Biochemist: The target is a response regulatory domain-containing protein from Novosphingobium.

Target sequence: MSERKRVLVVDDEMLVAMMLEDMLDDLGYQVVGPAASLKQAMDLAQSEALDCAILDLNLGQGVVSTPVAELLRERGVPFLLATGYGASAETDRLGHAGLLGKPFSTSDVENALKATLG

Starting minibinder: SDEREEILFEMLELYLENIAESKDPKEARKKAERFLDKARDRYPGEGGERAEKLIKLFEKRTKILEERMKENQ

Structural biologist: All structures and outcomes here come from computing and comparing predicted complexes, not from measurement.

Biochemist: What is your best estimate: do the binder mutations M11Q and Y15F strengthen, weaken or preserve binding?

Structural biologist: They preserve it, by this estimate. Binder Gln11 gives up methionine's contacts with target Val16 and Lys102 but hydrogen-bonds to the backbone of target Phe104. Binder Phe15 stays against target Met19 and Asp22, losing the Met23 contact and tyrosine's hydrogen bond to Asp22. Gains and losses may cancel, and the starting design remains the incumbent.

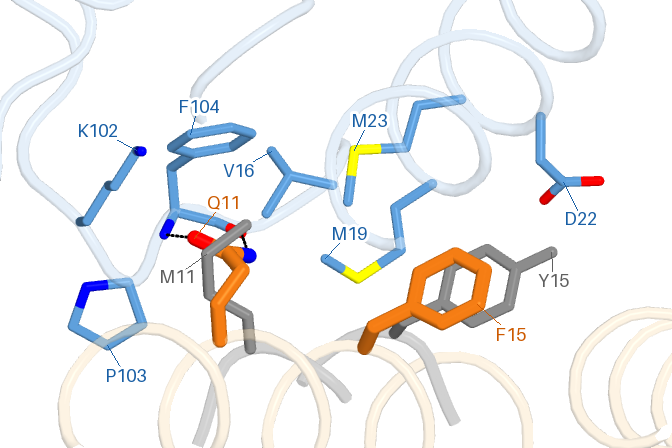
M11Q and Y15F, with old side chains gray, new ones orange and target residues blue, including Val16, Met19, Asp22 and Phe104. Each close-up shows one of several predicted models, with close polar atoms joined by dashes; the discussion ignores those that don't recur across predictions.

Biochemist: Does S22K weaken the interaction?

Structural biologist: No, the predicted interaction tightens. Neither side chain at this first-helix position touches the target steadily, so the effect seems indirect. Binder Lys23 replaces Lys31 in a salt bridge to target Asp26, and binder Ile7 reaches target Pro103. This candidate becomes the incumbent.

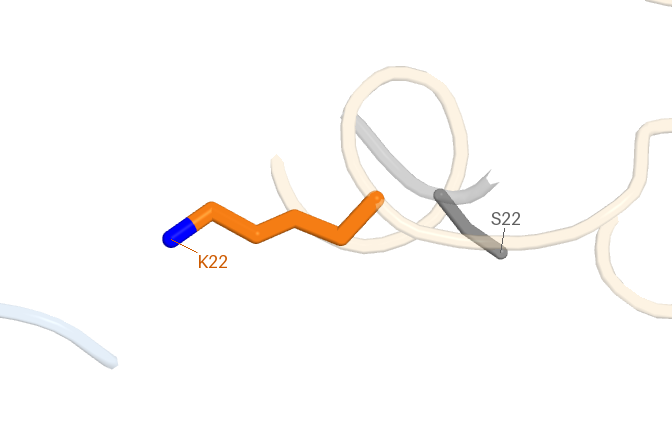
S22K, with no target residue near enough to be drawn.

Biochemist: Could K31R, R34Q and A39G, in the second helix, give the binder a tighter hold?

Structural biologist: No, a looser hold is predicted. Binder Arg31 pairs with target Asp22 and Asp26, whereas lysine pairs only with Asp22. Binder Gln34 loses a faint contact with target Met18, and binder Gly39, like alanine, only grazes the target. Contacts with target Ser105 and Thr106 also thin out. Glycine may destabilize the helix, but no mutation can be singled out.

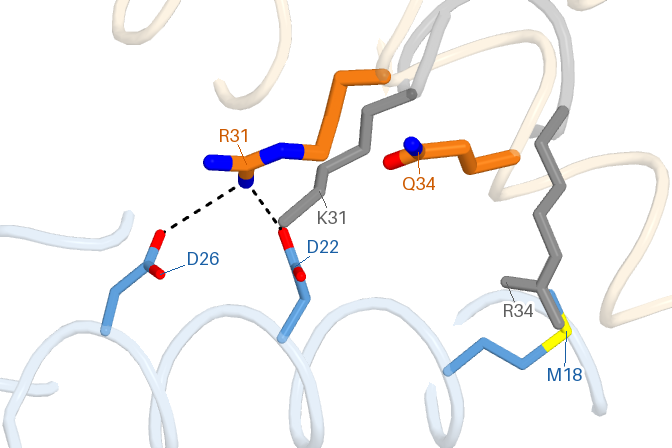
K31R and R34Q beside target Met18, Asp22 and Asp26.

Biochemist: Would N18H, K23N and Y43A help or hurt?

Structural biologist: Neither, really, in the prediction. Binder His18 still touches target Thr106 but lacks asparagine's hydrogen bond. The other mutations remove a loop salt bridge to target Asp26 and a hydrogen bond to target Glu13. Binder Lys31 switches to target Asp26 while binder Lys38 takes over Asp22, perhaps compensating. The incumbent stays.

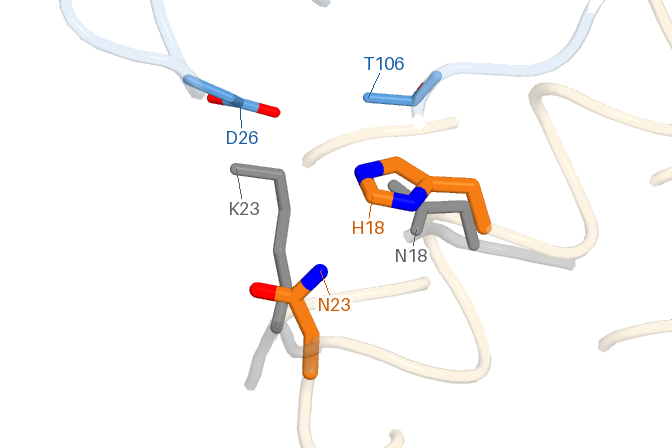
N18H and K23N with target Asp26 and Thr106.

Biochemist: Does L8Q leave affinity intact?

Structural biologist: No, predicted affinity drops. In the binder's first helix, Gln8 keeps leucine's contacts with target Glu13 and Leu15 and adds a hydrogen bond to the latter's backbone. That bond may not repay the cost of pulling an amide out of water. Contacts with target Pro103, Ser105 and Thr106 also diminish.

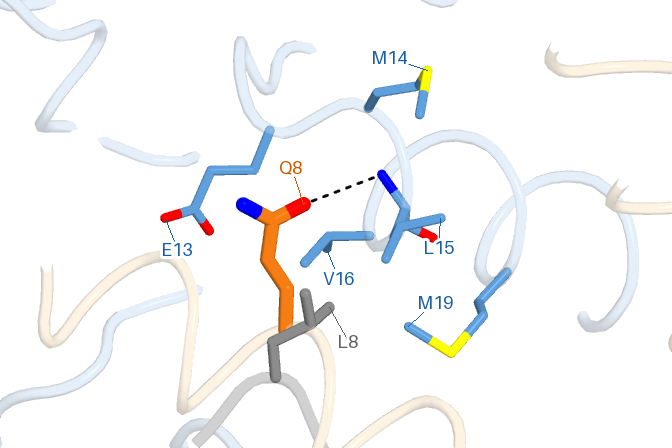
L8Q among target Glu13, Met14, Leu15, Val16 and Met19.

Biochemist: By your estimate, do N18L and R42E strengthen, weaken or preserve binding?

Structural biologist: They weaken it, by this estimate. Binder Leu18 only brushes target Thr106, where asparagine makes a hydrogen bond. In the second helix, binder Glu42 loses arginine's salt bridge to target Glu13, and that acidic region may repel it. Either mutation could be responsible.

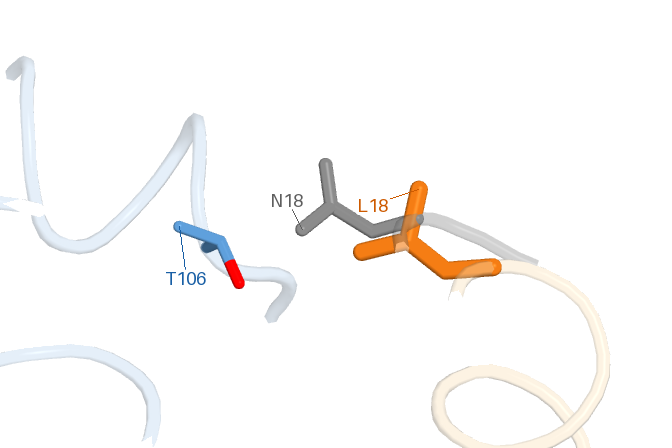
N18L next to target Thr106.

Biochemist: Do L12I and Y15L weaken the interaction?

Structural biologist: Yes, the modelled interaction weakens greatly. Binder Ile12 touches target Met19, as leucine does. Binder Leu15 keeps target Met19 and Met23 but loses Asp22 entirely. The earlier Phe15 candidate holds level without tyrosine's hydrogen bond, so I suspect the missing ring, although the beta-branched isoleucine could also strain the first helix.

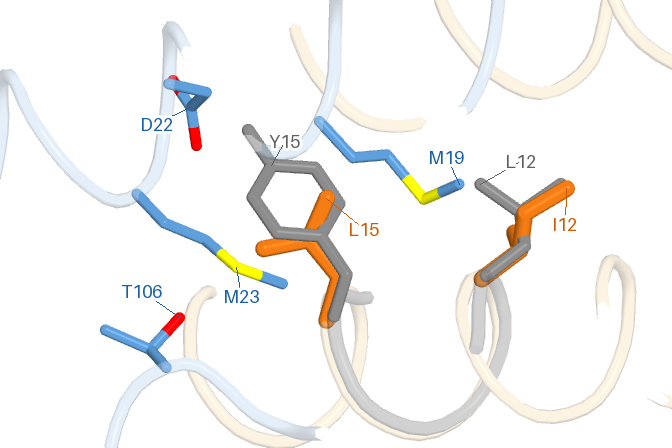
Y15L and L12I with target Met19, Asp22, Met23 and Thr106.

Biochemist: Could R42Y give a tighter hold?

Structural biologist: No, the computed hold is looser. Binder Tyr42 rests against target Met14 instead of forming a salt bridge with target Glu13, and binder Leu14 loses target Ser105. A neutral ring seems a poor substitute for a long, positive side chain near this acidic loop.

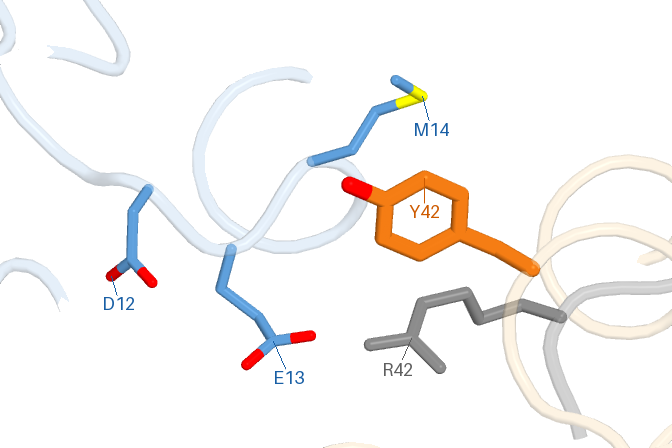
R42Y beside target Asp12, Glu13 and Met14.

Biochemist: Would Y15F, A39V and L54F help or hurt?

Structural biologist: Help, according to the prediction. Binder Phe15 keeps tyrosine's contacts with target Met19, Asp22 and Met23, minus the hydrogen bond. Binder Val39 settles against target Leu15 and Met18, where alanine hardly reaches. From the third helix, binder Phe54 meets target Leu15 and Met19, whereas leucine makes no lasting contact. Fuller coverage of this hydrophobic patch probably explains the gain, though the credit belongs to the set. All three mutations enter the incumbent.

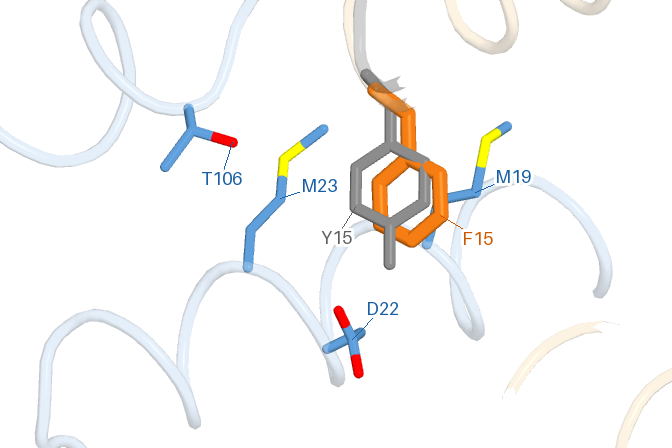
Y15F with target Met19, Asp22, Met23 and Thr106.

Biochemist: Do R4Y and M11F leave affinity intact?

Structural biologist: No, affinity is expected to drop. Binder Tyr4 trades arginine's salt bridge with target Asp12 for a hydrogen bond and contact with Glu13. Binder Phe11 keeps methionine's partners and adds target Met19 and Lys102, so broader contact is no guarantee. The lost charge or the rigid ring could be the cost.

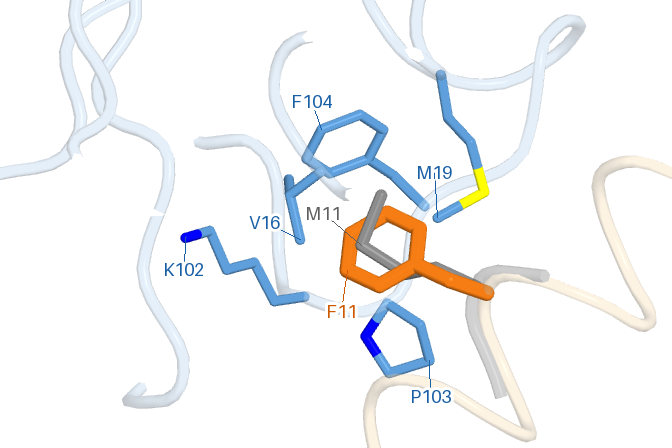
M11F among target Val16, Met19, Lys102, Pro103 and Phe104.

Biochemist: Would you estimate that M11F with F54M strengthens, weakens or preserves binding?

Structural biologist: It weakens binding sharply, by this estimate. Binder Phe11 again widens its contacts, but binder Met54 loses phenylalanine's hold on target Leu15 and Met19. That suggests the ring at 54 matters, although M11F appears in both of these weaker candidates and may share the blame.

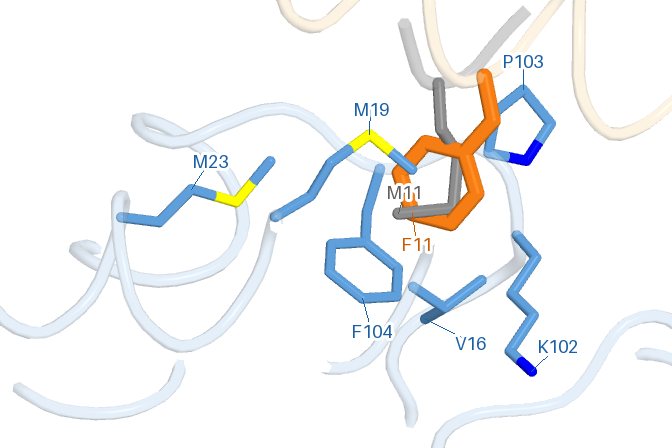
M11F with target Val16, Met19, Met23, Pro103 and Phe104.

Biochemist: Does F15D weaken the interaction?

Structural biologist: Yes, the predicted interaction is far weaker. Binder Asp15 abandons target Met19, Asp22 and Met23 to hydrogen-bond with target Thr106, which binder Asn18 then releases. A short carboxylate probably leaves the methionines uncovered and is unwelcome near target Asp22.

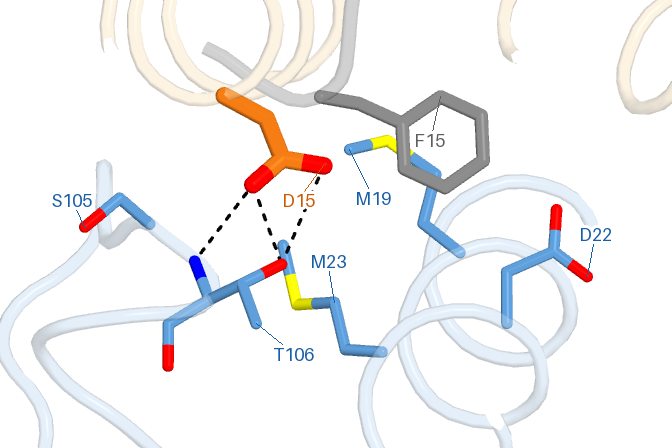
F15D with target Met19, Asp22, Met23, Ser105 and Thr106.

Biochemist: Could Y43V and P44K tighten the hold?

Structural biologist: Yes, a tighter hold is predicted. At the end of the second helix, binder Val43 touches target Met14, whereas tyrosine leans on target Leu15. Neither proline nor lysine at binder loop position 44 engages the target. A better fit or a more relaxed loop might contribute, but the contacts don't settle it. Both mutations are carried forward.

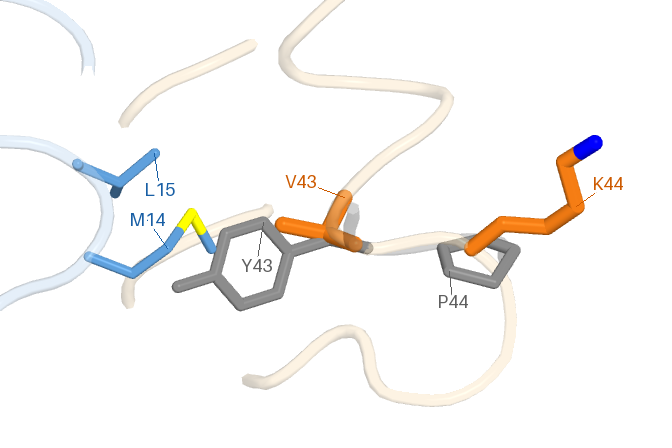
Y43V and P44K with target Met14 and Leu15.

Biochemist: Would R4Q and F35Y help or hurt?

Structural biologist: Hurt, as modelled. Binder Gln4 loses arginine's salt bridges to target Asp12 and Glu13. Binder Tyr35 stays against target Met18 and Met19, adding hydrogen bonds to their backbones and to Asp22. These apparently fail to offset the lost charge pairs, the cost of burying a hydroxyl, or both.

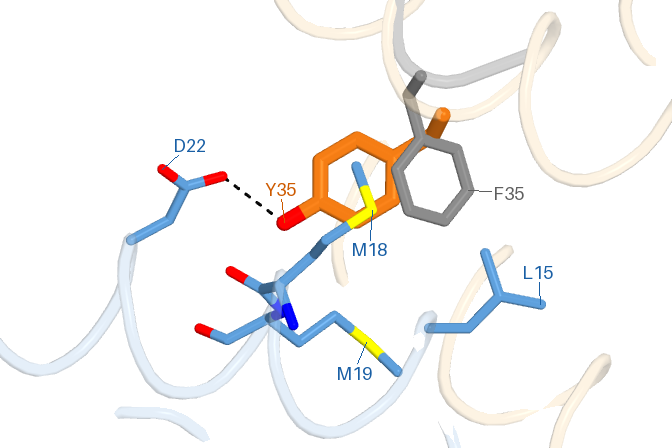
F35Y, with the old binder laid onto the new pose, near target Leu15, Met18, Met19 and Asp22.

Biochemist: Does F35S leave affinity intact?

Structural biologist: No, computed affinity drops. In the middle of the second helix, binder Ser35 hydrogen-bonds to target Asp22 but gives up the ring's contacts with Met18 and Met19. Binder Lys31 also loses its salt bridges to target Asp22 and Asp26. Covering the methionines seems worth more than the new bond.

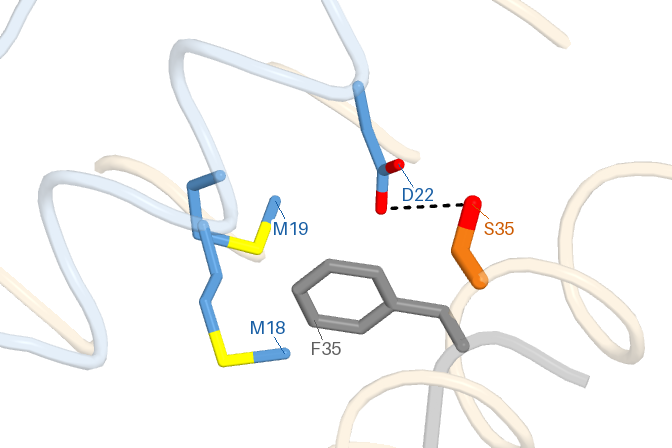
F35S beside target Met18, Met19 and Asp22.

Biochemist: What is your estimate for R42L: stronger, weaker or preserved binding?

Structural biologist: Much weaker, by this estimate. In this incumbent, binder Arg42 lies along target Met14 and Met18, and leucine does too, so a lost salt bridge isn't the explanation. However, binder Val39, Val43 and Phe54 lose target Met18, Met14 and Met19, respectively. Arginine's length or charge may help seat the surrounding surface, which would also fit the glutamate and tyrosine results.

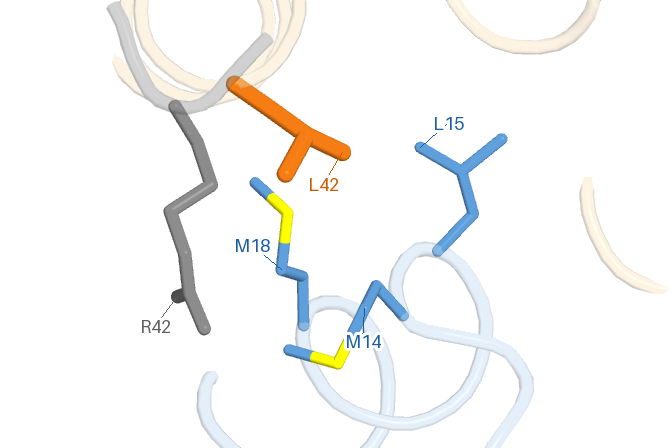
R42L with target Met14, Leu15 and Met18.

Biochemist: Which design comes out best overall?

Structural biologist: The one carrying Y15F, S22K, A39V, Y43V, P44K and L54F. It is predicted to bind far better than the start, with a confidently modelled interface.

Its sequence: SDEREEILFEMLELFLENIAEKKDPKEARKKAERFLDKVRDRVKGEGGERAEKFIKLFEKRTKILEERMKENQ

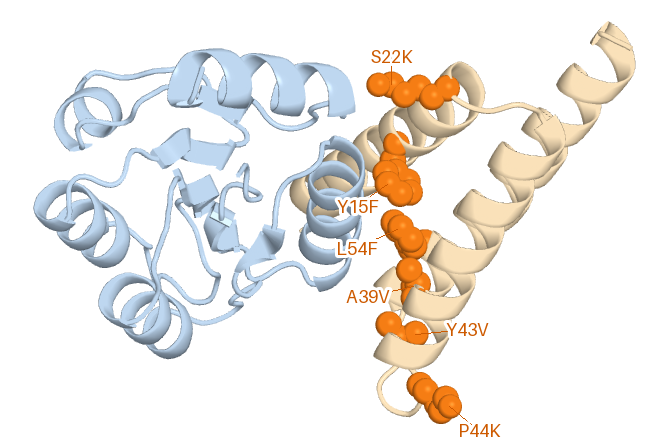
The whole final complex, with the target pale blue, the binder pale orange and side chains that differ from the start as orange spheres.

Biochemist: So what does this target want from a binder?

Structural biologist: The predictions favor broad hydrophobic coverage of target Met14, Leu15, Met18, Met19 and Met23. The binder supplies it with aromatic rings at 15, 35 and 54, leucines at 8 and 12, and compact valines at 39 and 43, though several of these arrive in groups. Binder Met11 and Leu14 extend the surface over target Pro103 and Phe104.

Around that patch, the predictions favor positive side chains facing the target's acids: binder Arg4 by target Asp12 and Glu13, binder Arg50 by Glu13, and binder Lys31 by target Asp22 and Asp26. They also favor keeping binder Arg42 and, apparently for indirect reasons, Lys22. Binder Asn18 hydrogen-bonds to target Thr106, although a candidate with histidine there holds level.

They disfavor polar replacements at binder positions 8 and 35, losing the ring at 15, and every substitute tried for Arg42. Less certainly, since other mutations accompany them, they argue against removing Arg4 or Phe54 and against phenylalanine at 11. An extra hydrogen bond seems a poor trade for leaving this target's hydrophobic patch uncovered.